Q: The target is 2-amino-4-hydroxy-6-hydroxymethyldihydropteridine pyrophosphokinase from Verrucomicrobiota: MGLEHKMVYVALGSNLGESELTLRMAAARISDWSLEKVIGSSLWETEPLNCPPGSPSFINAVMGLNPKQGMSPESLLVDLLELEMQIGRERSGLANEPRKIDLDLISFGMETRNAESLILPHPRVFERQFVLSPLKEIAPDFILPGQNKSVTELLKDLPLDRVLKLDKLLLP

The starting binder is a nanobody: QVQLVESGGGLVQPRGSLRLSCAASGFTGIIRTMSWYRQAPGKEREMVSTIILVGGPINYSDSVKGRFTISRDNAKNTVYLHMNSLKPEDTAVYYCNARDMGLNPWGQGTQVTVSS

Structure prediction before any mutation:
Amino acid sequence: MGLEHKMVYVALGSNLGESELTLRMAAARISDWSLEKVIGSSLWETEPLNCPPGSPSFINAVMGLNPKQGMSPESLLVDLLELEMQIGRERSGLANEPRKIDLDLISFGMETRNAESLILPHPRVFERQFVLSPLKEIAPDFILPGQNKSVTELLKDLPLDRVLKLDKLLLP
Amino acid sequence: QVQLVESGGGLVQPRGSLRLSCAASGFTGIIRTMSWYRQAPGKEREMVSTIILVGGPINYSDSVKGRFTISRDNAKNTVYLHMNSLKPEDTAVYYCNARDMGLNPWGQGTQVTVSS
Repeated sequence: MGLEHKMVYVALGSNLGESELTLRMAAARISDWSLEKVIGSSLWETEPLNCPPGSPSFINAVMGLNPKQGMSPESLLVDLLELEMQIGRERSGLANEPRKIDLDLISFGMETRNAESLILPHPRVFERQFVLSPLKEIAPDFILPGQNKSVTELLKDLPLDRVLKLDKLLLP
Repeated sequence: QVQLVESGGGLVQPRGSLRLSCAASGFTGIIRTMSWYRQAPGKEREMVSTIILVGGPINYSDSVKGRFTISRDNAKNTVYLHMNSLKPEDTAVYYCNARDMGLNPWGQGTQVTVSS
């Protein structure tokens, strides 16, 4: 069993302003929640889904961390979403105006949830190159709970999307 | 696919109350937050309230604190905005928004008009 069975994987995305800086700020803060050194993907540029023509591209990344004792998928998701709101406020100076940083939980070790408030692993991650491409960089052989294909194999079966690996790392 | 449908808008007198509903369909358990936004004529869309669905804190804009309450019905996958002590300044189209990994679906909006 590889390290992936104990790792927590988080997706990061931003399409407003200084996206690289925003993602790196979030990753630095999330790193403090890990028992051990975190793993980060490259930054990836992705065309926005279901957006008007001329919408800015997303910058996406994935990171892996080791959960501390007592951490749960629910508690981590709350922490991620609170951080998302905090980063928006710090960068804009405007209270109550959200910034376009998206933080979300991909998976939490081998744990599953099937509640109305949370399904885990995220049920659409298996269809999304903007998550699977950076996830492949750090966990290519991982088989997510409920799947019979690795991240690498899942990517091969997806329709062509406009994702581009950038020559920049989430964690420099 | 996730669809959001707002309802409950209408014409109301000042100091009156109204309850908006946002029903999510297409998928349960992938939406992380649900929010209400509003847009008055000639103004930019602004956040009103946000709820984290797994039980996190609720956030309100300063202009509505103490008057509006967001709540959730897990059984119906529905989020409500309870609006009390309404003012003419609350007149706007109210939009429901959900957040999913990289996607940001919106409803079509429901009109709230507070008469003078």

Where do they meet?

A: The binder's CDR2 lies against a target helix bearing Leu77, Val78, Leu81 and Met85. CDR3 reaches the target's acidic Glu84, Asp102 and Asp104, while CDR1 follows the stretch from Glu116 to Pro123. Numbering is sequential along each chain, not by an antibody scheme. All structures and outcomes here are computed predictions, untested by experiment.

Q: The starting design is the incumbent, the best so far. What do I30T and G56P do to it?

A: Binder Ile30 rests on target His122 and Pro123, and Gly56 only grazes target Val78. This variant is predicted to bind more weakly, so it is set aside. Thr30 trades that packing for a hydrogen bond to the target's Glu116 backbone, and Pro56 adds no real contact. Lost nonpolar contact may be the cost, though the proline could also contribute.

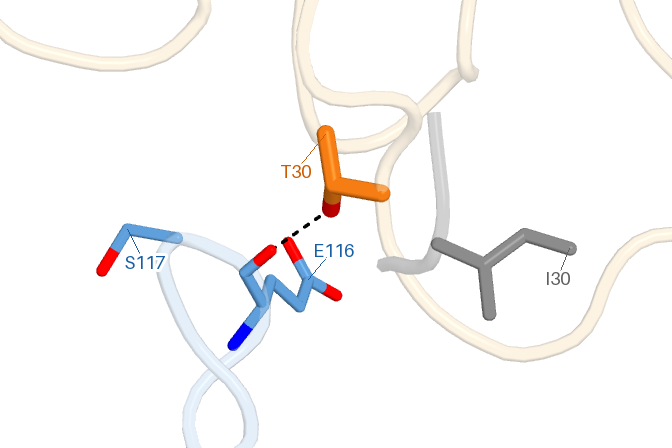
I30T near target Glu116 and Ser117, with the old binder laid onto the new pose; old side chains are gray, new ones orange and target residues blue. Dashes in these pictures mark polar contacts in a single prediction; only those that persist from model to model count as bonds in the text.

Q: What about I30L with R32Q?

A: Ile30 again starts on target His122 and Pro123, while binder Arg32 lies against target Leu77, Leu81 and Asp104, forming a salt bridge with the last. The modelled interaction gets stronger, and both edits enter the incumbent. Leu30 packs against target Ile119, and Gln32 keeps Leu77. Binder Arg99 gains target Leu81, and binder Asp100 moves away from the like-charged Asp104, though it loses a hydrogen bond to His122. This rearrangement may outweigh the lost salt bridge, but neither edit can be credited alone.

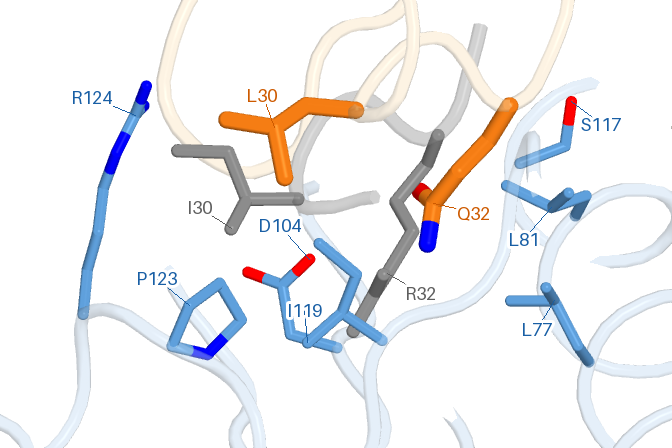
R32Q and I30L among target Leu77, Leu81, Asp104, Ile119 and Pro123.

Q: And G29I with L103F?

A: Binder Gly29 skims target Ala115 through Ile119, and binder Leu103 brushes target Arg124. Predicted binding is much weaker, and the incumbent stays. The variant has no reliable pose, so contacts cannot explain the result.

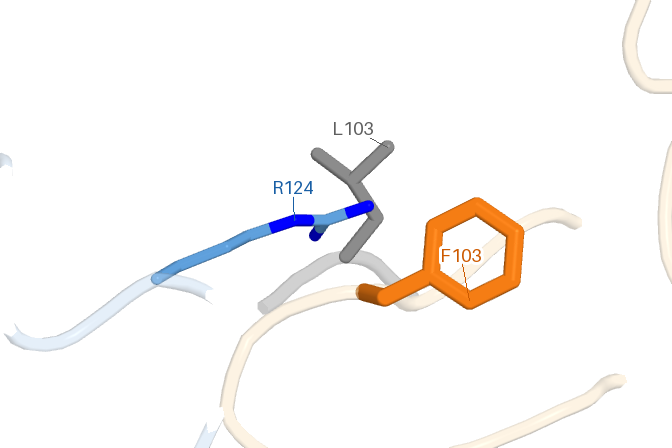
L103F beside target Arg124, with the variant laid onto the earlier design's pose.

Q: How does G29R with M101F fare?

A: Gly29 makes only those glancing contacts. Binder Met101 sits against target His122, and its backbone hydrogen-bonds to target Arg124. The variant is predicted to bind more tightly and becomes the incumbent. Arg29 hydrogen-bonds to target Asn114 and the Ser117 backbone, and forms a salt bridge with Glu116. Phe101 nestles among target Asp104, His122, Arg124, Val125 and Val131. The ring plausibly fills this partly nonpolar recess better than methionine, although the arginine's polar contacts could matter as much.

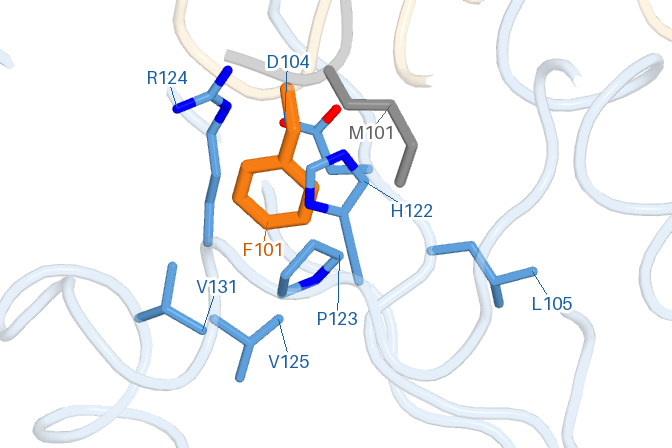
M101F among target Asp104, His122, Arg124, Val125 and Val131.

Q: What happens with P57V and N104R?

A: Binder Pro57 touches target Val78, and binder Asn104 has no lasting contact. The modelled interaction strengthens, so both edits are carried forward. Val57 stays on Val78. Arg104 forms salt bridges with target Glu84 and Asp102 and hydrogen-bonds to the target's Ile101 backbone. A positive charge at this acidic patch is a likely benefit, despite target Lys100 nearby and binder Arg29 losing its bridge to Glu116. The valine's share is unknown.

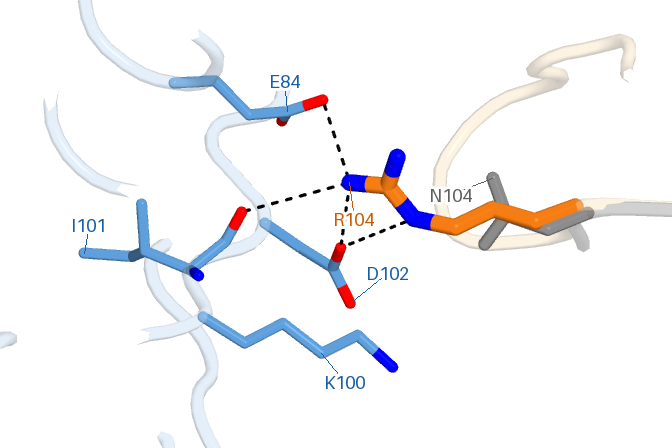
N104R with target Glu84, Lys100, Ile101 and Asp102.

Q: What do G55L and G56D do?

A: Neither of these CDR2 glycines touches the target consistently. The variant is predicted to bind far more weakly and is dropped. Leu55 reaches target Val78, Leu81, Glu82 and Met85, while Asp56 finds no partner. The pose shifts, and binder Leu30 leaves target Ile119, His122 and Pro123. The loop may need glycine's small size or flexibility to seat the rest of the binder.

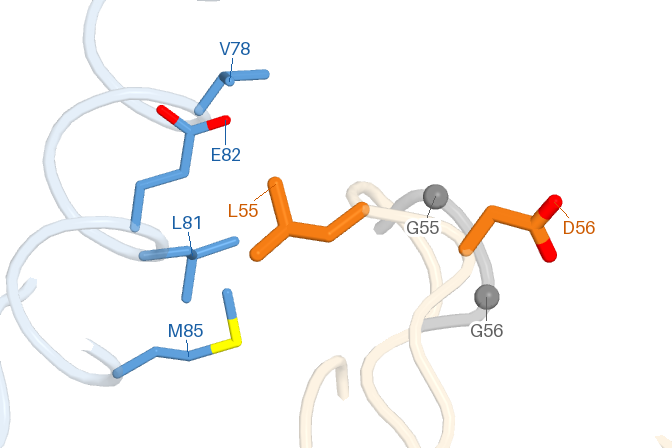
G55L and G56D by target Val78, Leu81, Glu82 and Met85, with the old binder laid onto the new pose.

Q: And R99S with D100E?

A: Binder Arg99 leans on target Leu81, forms salt bridges with Glu84 and Asp104, and hydrogen-bonds to the target's Leu103 backbone. Binder Asp100 hydrogen-bonds to target His122 and pairs with Arg124. The modelled interaction becomes much weaker, leaving the incumbent in place. No trustworthy pose emerges. Serine lacks the reach and charge to engage the acids, which is a plausible cause, but the longer Glu100 may also fit poorly.

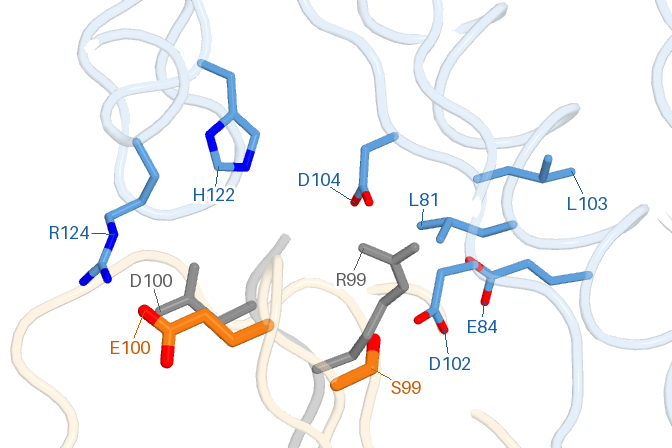
R99S and D100E with target Leu81, Glu84, Asp104, His122 and Arg124.

Q: What about R29K with L53A?

A: Binder Arg29 hydrogen-bonds to the side chain and backbone of target Asn114 and rests on Ile119. Binder Leu53 just grazes target Ser117. Predicted binding weakens sharply, and the incumbent holds. Lys29 keeps Ile119 but loses Asn114, Ala53 still hardly meets Ser117, and binder Leu30 comes off its patch. CDR1 seems to be unseated, though this pair alone cannot show which edit does it.

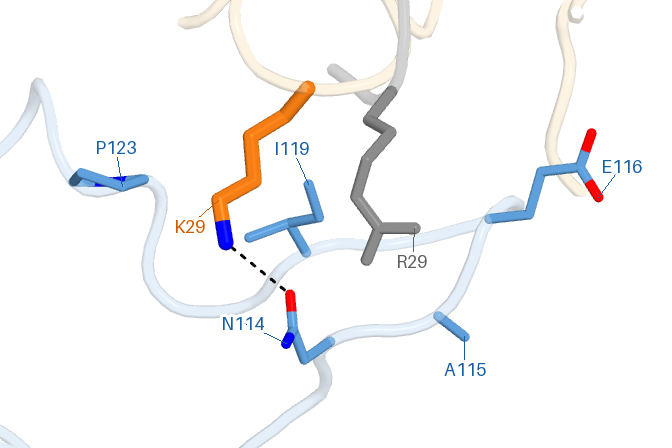
R29K near target Asn114, Glu116 and Ile119.

Q: How do L30N and R104Q compare?

A: Binder Leu30 covers target Ile119, His122 and Pro123, and binder Arg104 bridges target Glu84 and Asp102. This variant is predicted to bind more weakly, so neither edit is kept. Asn30 retains only His122. Gln104 hydrogen-bonds to target Lys100 and Asp102 but cannot form salt bridges, and binder Glu44 loses its own with target Arg91. Reduced packing and lost charge pairing probably both count.

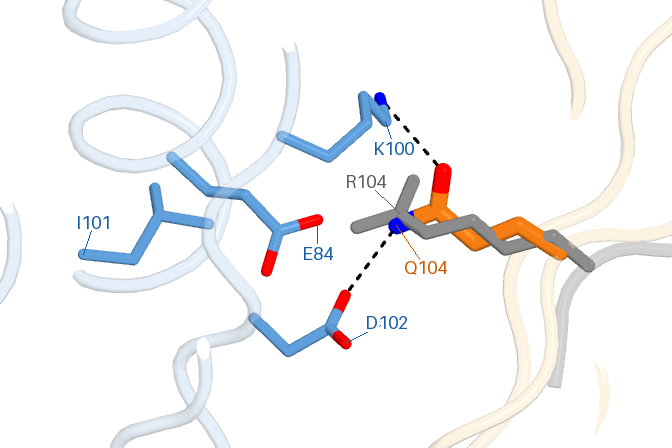
R104Q with target Glu84, Lys100, Ile101 and Asp102.

Q: What comes of F101L with L103Q?

A: Binder Phe101 occupies the recess by target His122 and Val125, and binder Leu103 lies against target Arg124. The modelled interaction gets far weaker, and the incumbent is unchanged. Leu101 keeps similar neighbours, but the pose moves: Gln103 hydrogen-bonds to target Thr46 and the Glu47 and Leu49 backbones, while binder Thr33 and Thr50 leave the target helix. The new contacts apparently fail to make up for the displacement.

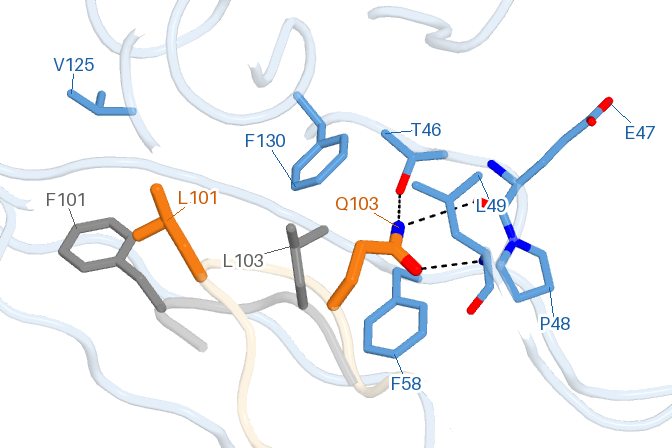
F101L and L103Q near target Thr46, Glu47, Leu49, Phe58, Val125 and Phe130, with the old binder laid onto the new pose.

Q: And Q32S with R104Y?

A: Binder Gln32 now only brushes target Leu77, Leu81, Asp104 and His122, while binder Arg104 holds its two salt bridges. The variant is predicted to bind much more weakly and is discarded. Its pose is too uncertain to read. Like glutamine, tyrosine removes the charge facing the acidic patch, which may contribute, but Ser32 cannot be ruled out.

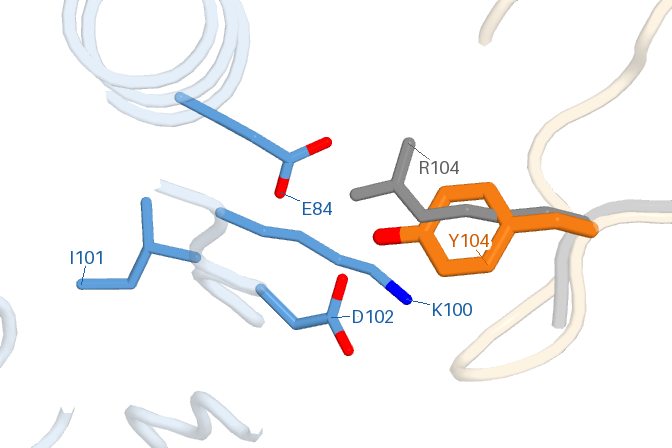
R104Y near target Glu84, Lys100 and Asp102, with the variant laid onto the earlier design's pose.

Q: What do L53F and R99K do?

A: Binder Leu53 grazes target Ser117, and binder Arg99 bridges target Glu84 and Asp104. Predicted binding is about the same, so the incumbent remains. Phe53 settles against Ser117, and Lys99 preserves both salt bridges and the hydrogen bond to the target's Leu103 backbone. This suggests that position 99 needs a long, positive side chain more than arginine specifically.

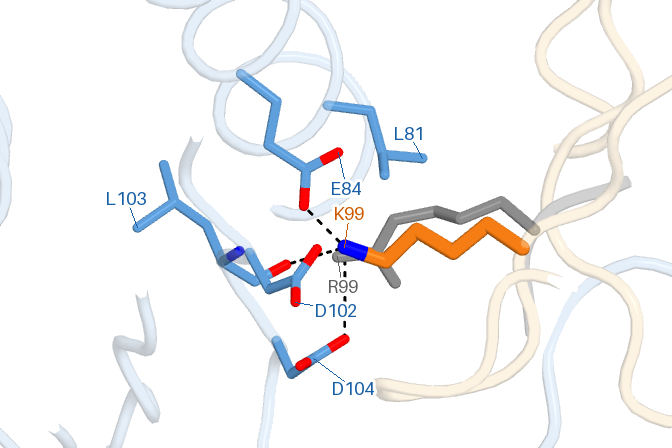
R99K with target Leu81, Glu84, Leu103 and Asp104.

Q: What about R29F with D100N?

A: Binder Arg29 engages target Asn114 and Ile119, and binder Asp100 engages target His122 and Arg124. The modelled interaction weakens greatly, and the edits are dropped. Phe29 lies on Arg124 instead, Asn100 has no stable partner, and binder Leu30 slips off His122 and Pro123. Removing polar anchors from two loops probably loosens this side of the interface.

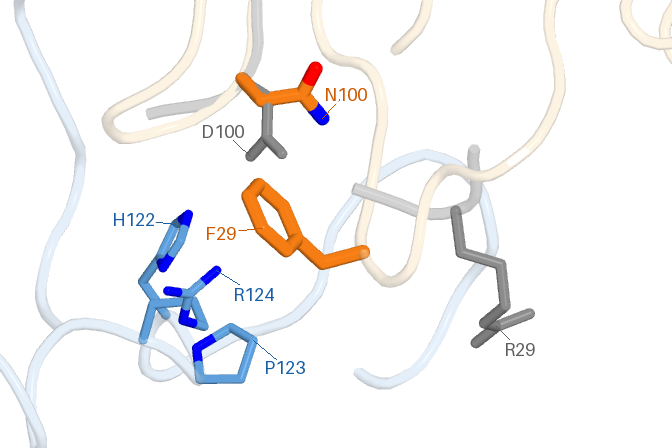
R29F and D100N by target His122, Pro123 and Arg124, with the old binder laid onto the new pose.

Q: And R29K paired with L53I?

A: Again, binder Arg29 bonds to target Asn114, and Leu53 skims target Ser117. Predicted binding hardly changes, and the incumbent stays. Lys29 hydrogen-bonds to Asn114 and packs against target Glu116 and Ile119, while Ile53 rests on Ser117. Lysine is thus tolerated, which points to Ala53 in the earlier pairing. Bulk at position 53 may support the binder's loops despite making little target contact.

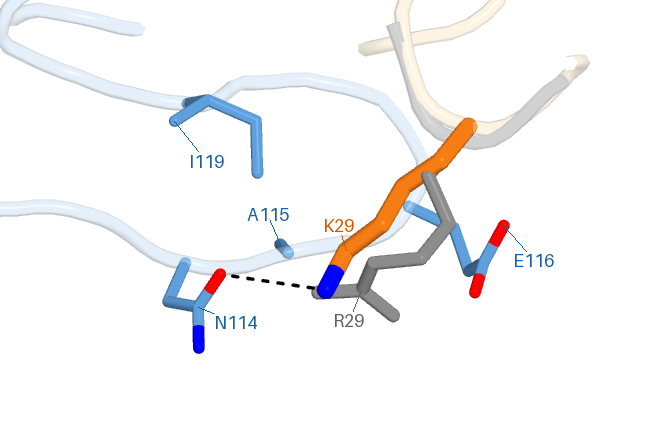
R29K beside target Asn114, Glu116 and Ile119.

Q: How does T33W with L53H fare?

A: Binder Thr33 sits against target Leu81, and Leu53 lightly touches target Ser117. The variant is predicted to bind far more weakly and is not kept. No dependable pose is found. Tryptophan may crowd the helix, or histidine may be too polar for position 53.

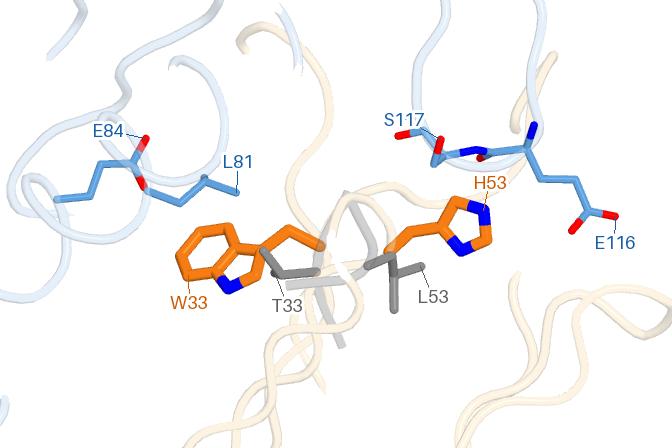
T33W and L53H with target Leu81, Glu84, Glu116 and Ser117.

Q: Which design is best overall?

A: The one carrying G29R, I30L, R32Q, P57V, M101F and N104R. It is predicted to bind far more tightly than the start, with a confidently modelled interface.

Its sequence is: QVQLVESGGGLVQPRGSLRLSCAASGFTRLIQTMSWYRQAPGKEREMVSTIILVGGVINYSDSVKGRFTISRDNAKNTVYLHMNSLKPEDTAVYYCNARDFGLRPWGQGTQVTVSS

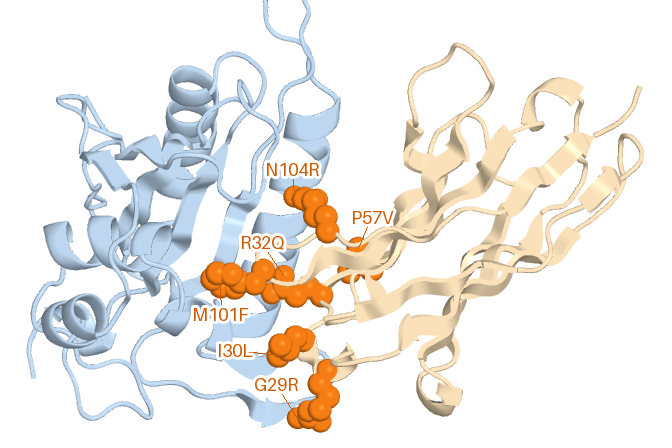
The final complex, with the target pale blue, the binder pale orange and side chains that differ from the start as orange spheres.

Q: What does this target want from a binder?

A: The predictions favor long, positive side chains at binder positions 99 and 104, facing target Glu84, Asp102 and Asp104. They favor phenylalanine at 101 in the recess by target His122 and Val125, with aspartate at 100 pairing with Arg124. In CDR1, arginine or lysine at 29 reaches target Asn114, and leucine at 30 covers Ile119, His122 and Pro123. Binder Thr33, Thr50, Ile52, Val54 and Val57 supply modestly sized packing against the target helix.

Because the edits come in pairs, the cautions are inferences. Avoid removing the charges at 29, 99, 100 or 104, putting small polar residues at 30, or replacing the glycines at 55 and 56 together. Keep position 53 large and nonpolar, 33 small and 103 leucine, and distrust new contacts that pull the binder off its existing ones.